A nanobody against a TOBE domain-containing protein

We began with a nanobody that rested all three of its binding loops against the strands and loops of a TOBE domain-containing protein from Burkholderia.

Starting nanobody: EVQLVESGGGLVQPGGSLRLSCVGSGRTKHISEMGWYRQAPGQEPEFLARIGRRGTTEYADSVKGRFTISRDLAKSTVYLQMDYLKPEDTAVYYCNAEIIMSDPDAWGQGTQVTVSS

Target: LAEFIGSTNLFEGRVVEDEPDHIFVESDDLEARMYVSHGVTGPLGMPVGISVRPERVHVSREKPGTKHNWARGVVTDIAYMGSYSLYHVRLPSGKTVVSNLSSSHLMNDNAPAWNDDVFVSWSPASGVVLTQ

Modelled complex:
Amino acid sequence: LAEFIGSTNLFEGRVVEDEPDHIFVESDDLEARMYVSHGVTGPLGMPVGISVRPERVHVSREKPGTKHNWARGVVTDIAYMGSYSLYHVRLPSGKTVVSNLSSSHLMNDNAPAWNDDVFVSWSPASGVVLTQ
Amino acid sequence: EVQLVESGGGLVQPGGSLRLSCVGSGRTKHISEMGWYRQAPGQEPEFLARIGRRGTTEYADSVKGRFTISRDLAKSTVYLQMDYLKPEDTAVYYCNAEIIMSDPDAWGQGTQVTVSS
Repeated sequence: LAEFIGSTNLFEGRVVEDEPDHIFVESDDLEARMYVSHGVTGPLGMPVGISVRPERVHVSREKPGTKHNWARGVVTDIAYMGSYSLYHVRLPSGKTVVSNLSSSHLMNDNAPAWNDDVFVSWSPASGVVLTQ
Repeated sequence: EVQLVESGGGLVQPGGSLRLSCVGSGRTKHISEMGWYRQAPGQEPEFLARIGRRGTTEYADSVKGRFTISRDLAKSTVYLQMDYLKPEDTAVYYCNAEIIMSDPDAWGQGTQVTVSS
């Protein structure tokens, strides 16, 4: 419990595109480049960490709509916390992504189950750029 | 924005092999995954295979073990090696690219594959 309360999803990578309204970050943890809409401008190749809080990560069996970062994965653990569930999703890279899925989503009977193939997703605004 | 061009289709006998290529151009840094679909006349499009930047692959059950997807990241090119072809594989084969933050995907014009004696 204490481990996931204080944790974040940290994706280490490098800036590979730097535009006025976004950056792309290439991480060995992800198949796709991550789009970050609030990152500061930095030189290409600059190492960065991108922090995404578990409450900003969504998990679904269905591919997310447009305008989201996403990755495919498999649910490896679910911890039930009353008002939310803490999902652990293993990506092909071996990275585990943690998501807080609210109980209101879970009441729809379509909630992902252990060992399901799923998508994890987060908005461009949910990534916080860490330079050190 | 992203343009995809397929090549390598043609006529082949049952049991034969073909290798398809798909070359991407334009804003290729925006591509998240590339893959292949096919469509036979009067049928719905069928997913075949996809590959991500790190080389992770996924295959439809119908082609697993016979088709192999690969890519050359430096050239923004994806390949589909098709072995032990059957008449049921006759279709137009399309290259597909998922585009980061974009709807819809990019699609090629398609290349015909015909498997017949």

Numbering is sequential along each chain, rather than by an antibody scheme. Structures and outcomes alike came from computed predictions, not measurements.

In CDR1, K29 and H30 lay near target V16, E17 and F24, while E33 paired with target R72. CDR2 met the target's acidic stretch of E26, D28 and E31. In CDR3, E98 paired with target K63, and I100 and M101 lay against target Y35 and its surroundings.

The first candidate made the replacements H30→V and R53→Y, and predicted affinity fell. Valine still touched target F24 but could not hydrogen-bond to E17. Tyrosine traded arginine's salt bridge with target E26 for a hydrogen bond and gave up its side-chain bonds to the target backbone. Either polar loss may have mattered.

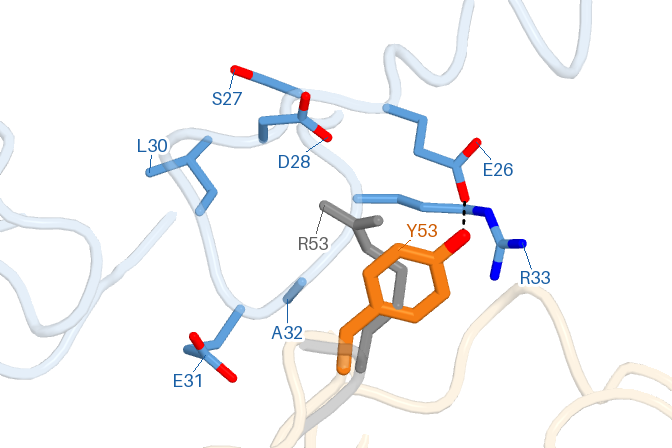
R53→Y near target E26, S27, L30 and E31, with the old side chain gray, the new one orange and target residues blue. These views use one predicted model apiece and draw its polar contacts as dashes; the description keeps to bonds found in a majority of the models.

Starting again from the original, K29→F with G55→I had a positive predicted effect. Lysine had bonded to the backbone of target V16, whereas phenylalanine spread across V16, E17, F24 and R33. Glycine had only grazed target E31, whereas isoleucine nestled among L30, E31, P92 and S93 and added a backbone bond to E31. Burying more surface probably helped, and both replacements were carried forward.

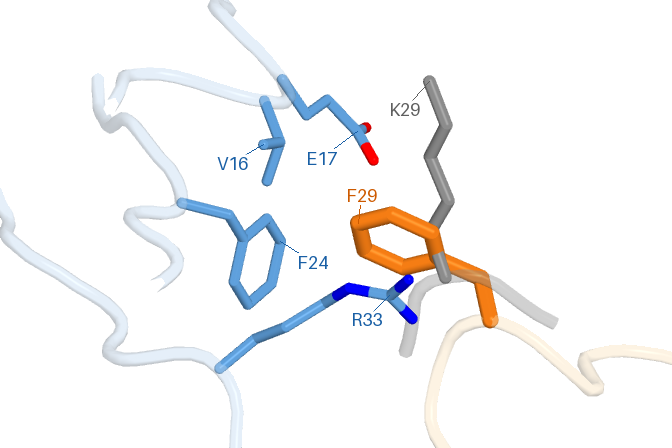
K29→F beside target V16, E17, F24 and R33.

R50→Q with M101→H was strongly disfavored by the calculation. Binder R50 had leaned on target R72 despite their like charges, and methionine had fitted against target Y35, K67, H68 and P124. The candidate could not be placed reliably, so no new contacts could explain the result.

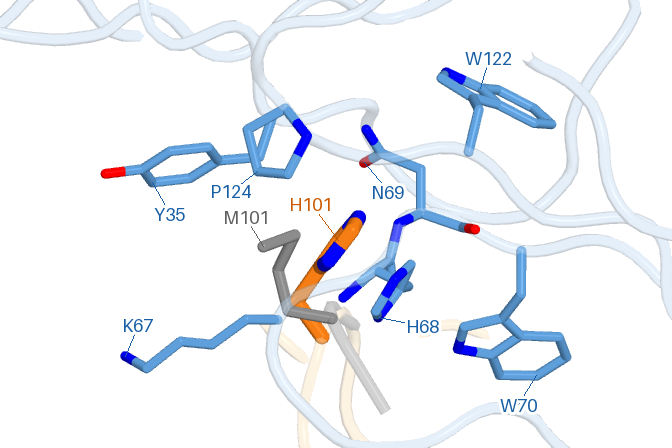
M101→H, overlaid on the earlier pose, near target Y35, K67, H68 and P124.

With F29→W and S102→F, predicted affinity fell sharply. Tryptophan hydrogen-bonded to target E17 but kept only R33 of the old ring's packing partners. At binder position 102, phenylalanine reached target Y35, abandoning serine's contacts with P64, G65 and T66. Either larger side chain may have been hard to accommodate.

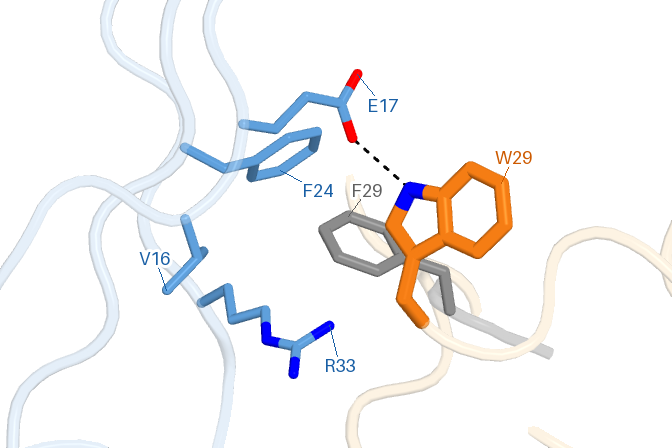
F29→W beside target V16, E17, F24 and R33.

The single replacement I99→F raised predicted affinity and joined the best design so far. Isoleucine had scarcely reached target W70; now the backbone at this position hydrogen-bonded to it, and binder I100 gained contact with target R33. Since the new bond did not involve the ring, phenylalanine may have acted by shaping CDR3.

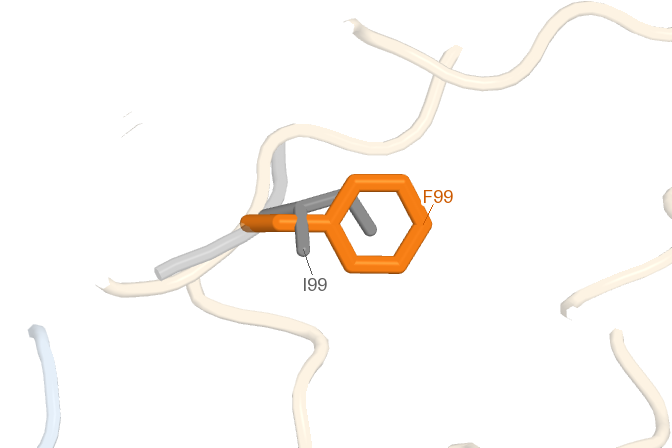
I99→F, with no target residue near enough to be drawn.

F29→P with R54→Q had a large negative predicted effect. Proline, which cannot donate a backbone hydrogen bond, lost both the bond to target R33 and phenylalanine's broad packing. Glutamine contacted target L30 and E31 but surrendered the salt bridge with D28. Both losses were plausible causes.

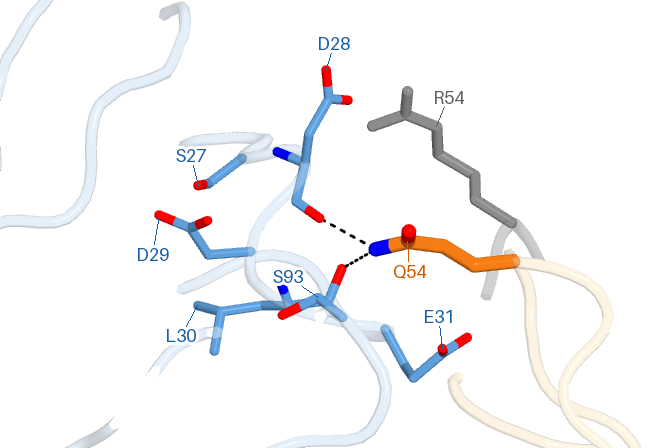
R54→Q near target D28, L30 and E31.

Next came F29→I with I55→G, and predicted affinity dropped steeply. The pair removed the ring lying against target F24 and R33 and the side chain nestled by target L30 and P92. Lost packing was a reasonable suspect, although the new arrangement was too uncertain to interpret.

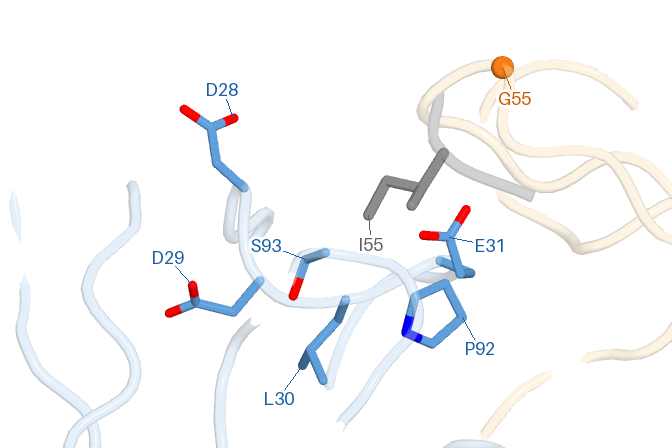
I55→G near target L30, E31, P92 and S93.

The calculation disfavored R50→K with S102→G. Lysine kept a positive charge near target R72 without arginine's packing. Serine had hydrogen-bonded to the backbone of target P64 and H68, while glycine merely brushed that loop, perhaps because it left CDR3 more flexible.

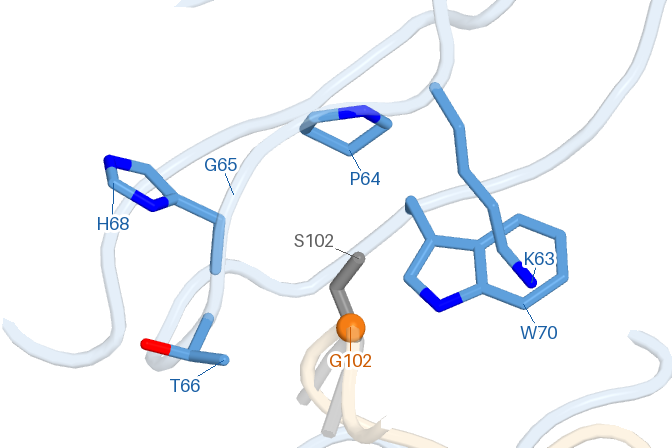
S102→G near target P64, G65, T66 and H68.

For I100→L with M101→S, the predicted effect was strongly negative. Isoleucine had rested on target F24 and R33, and methionine on target Y35, K67 and P124. No dependable complex emerged, but serine was plausibly too short and polar to cover the same surface as methionine.

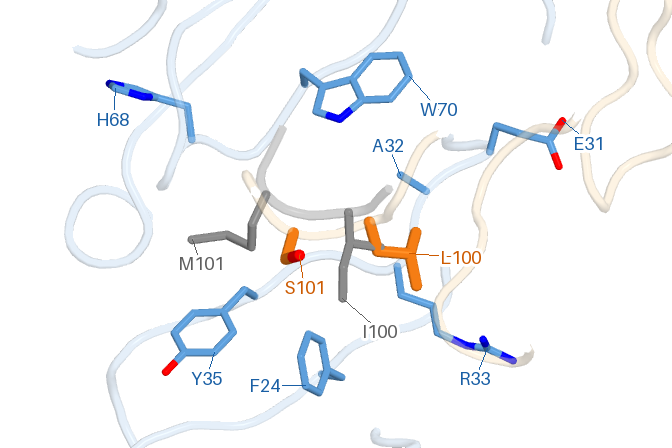
I100→L and M101→S, overlaid on the earlier pose, near target F24, R33, Y35 and H68.

Combining I55→H with E98→Q lowered predicted affinity. Histidine left isoleucine's niche and only skimmed target E31. Glutamine still reached target K63 and R72, but through hydrogen bonds rather than salt bridges, probably a poorer match for these positive charges.

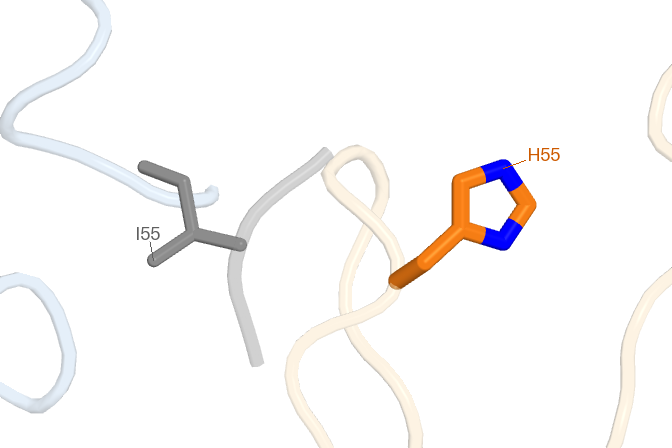
I55→H, with the old binder overlaid on the new pose and no target residue near enough to be drawn.

R54→K with I100→D was favored by the calculation. Lysine formed salt bridges with both target E26 and D28, where arginine had paired only with D28. Aspartate gave up isoleucine's contact with target F24 but gained a salt bridge with R33 and a hydrogen bond to its backbone. Better charge matching may have outweighed losses elsewhere, including the salt bridge from binder R53 to target E26. Both replacements entered the best design so far.

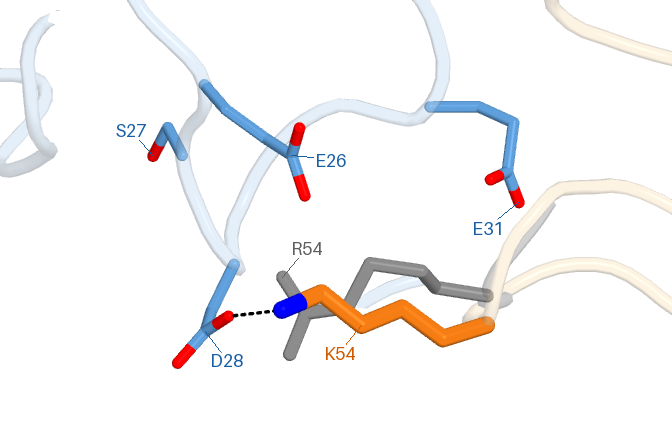
R54→K beside target E26, S27, D28 and E31.

After R53→Q and I55→Y, predicted affinity fell a long way. Glutamine stayed against target R33 but lost the hydrogen bonds to E31, and tyrosine found no lasting contact in place of isoleucine's. Binder S32 lost its hydrogen bonds to the target, and binder K54 its salt bridge with target D28, suggesting a wider disturbance.

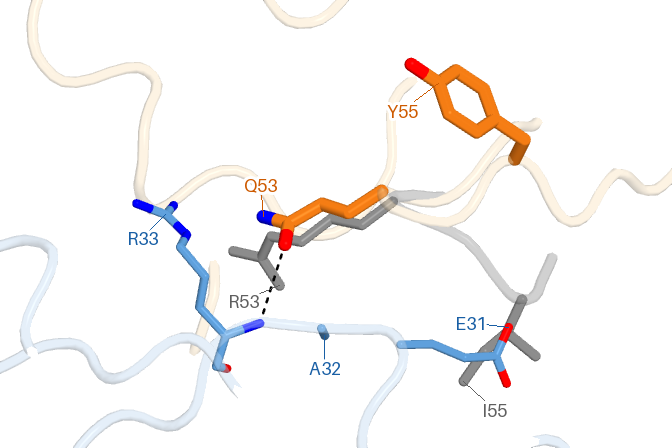
R53→Q and I55→Y near target E31, A32 and R33, with the old binder overlaid on the new pose.

K54→R with D103→E was heavily disfavored by the calculation, and gave no trustworthy placement. Lysine had paired with target E26 and D28, and aspartate had hydrogen-bonded to target T66. Both replacements preserved charge, and earlier designs had accommodated R54, so the contacts left this large effect unexplained.

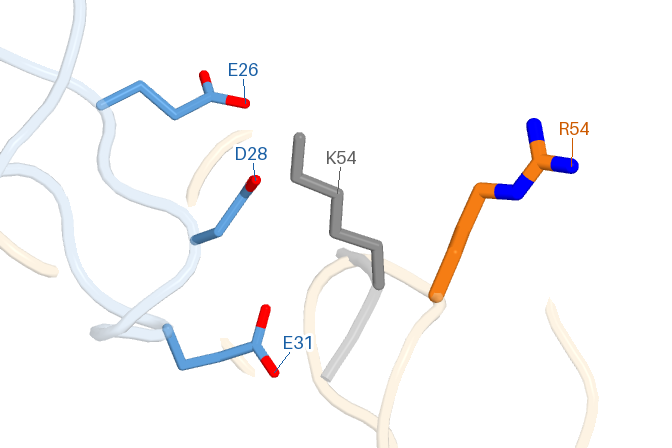
K54→R, overlaid on the earlier pose, near target E26, D28 and E31.

E33→F with I55→R left predicted affinity about level, and neither was kept. Phenylalanine exchanged the salt bridge with target R72 for packing against W70, while arginine lost nearly all of isoleucine's contacts. The aromatic contact, or new backbone bonds from binder D100 and M101 to target W70, may have compensated.

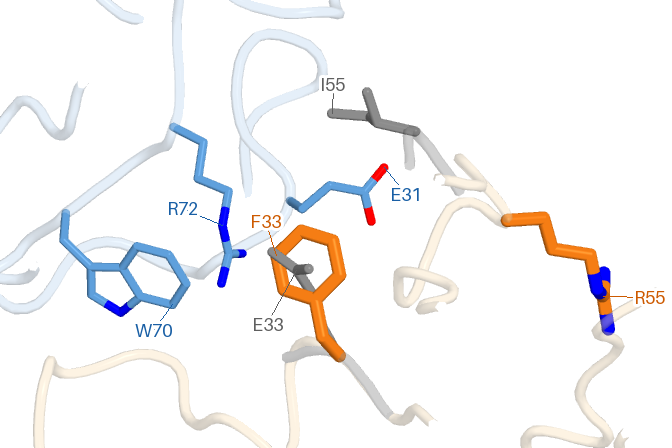
E33→F and I55→R near target E31, W70 and R72, with the old binder overlaid on the new pose.

R53→S with F99→L produced a strongly negative predicted effect. Serine still bonded to target E31 but no longer lay against R33, and leucine lost the backbone bond to target W70. That fitted a loop-shaping role for binder F99, although the two effects could not be separated.

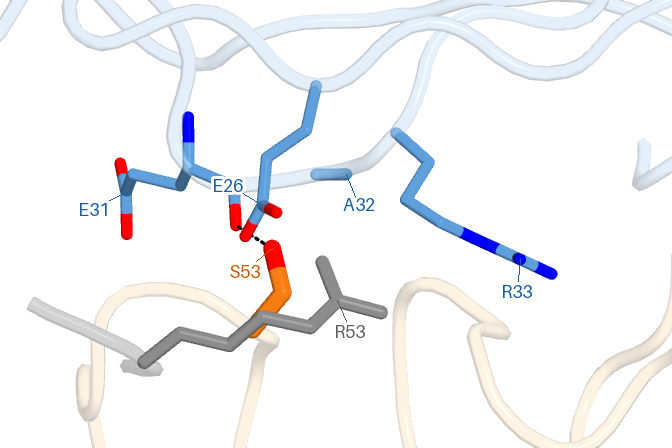
R53→S near target E26, E31, A32 and R33.

The best design overall carried K29→F, R54→K, G55→I, I99→F and I100→D. Its interface was modelled with confidence, and its predicted affinity stood far above that of the start.

Final nanobody: EVQLVESGGGLVQPGGSLRLSCVGSGRTFHISEMGWYRQAPGQEPEFLARIGRKITTEYADSVKGRFTISRDLAKSTVYLQMDYLKPEDTAVYYCNAEFDMSDPDAWGQGTQVTVSS

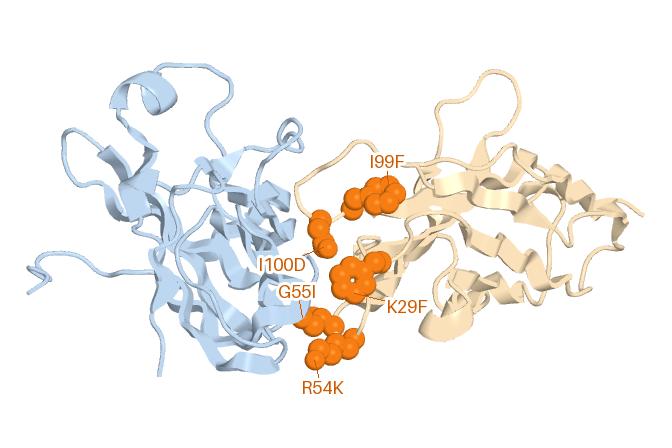
The whole final complex, with the target pale blue, the binder pale orange and side chains that differ from the start as orange spheres.

So what does this target want from a binder? The predictions favored matched charges: lysine at binder position 54 for target E26 and D28, glutamate at 98 for target K63 and R72, and aspartate at 100 for target R33. For packing, they favored phenylalanine at 29 against target R33, isoleucine at 55 beside target L30 and P92, and methionine at 101 against target Y35 and P124. Hydrogen bonds completed the interface, from binder R53 to target E31, from the small, polar binder S102 to the target loop around H68, and from the backbone of binder F99 to target W70.

Only I99→F was tried alone, so the other preferences rested on paired replacements. With that caution, the predictions argued against removing the positive charges at binder positions 53 and 54, neutralizing 98, exchanging the phenylalanines at 29 and 99, or disturbing 101 to 103, even with similar side chains.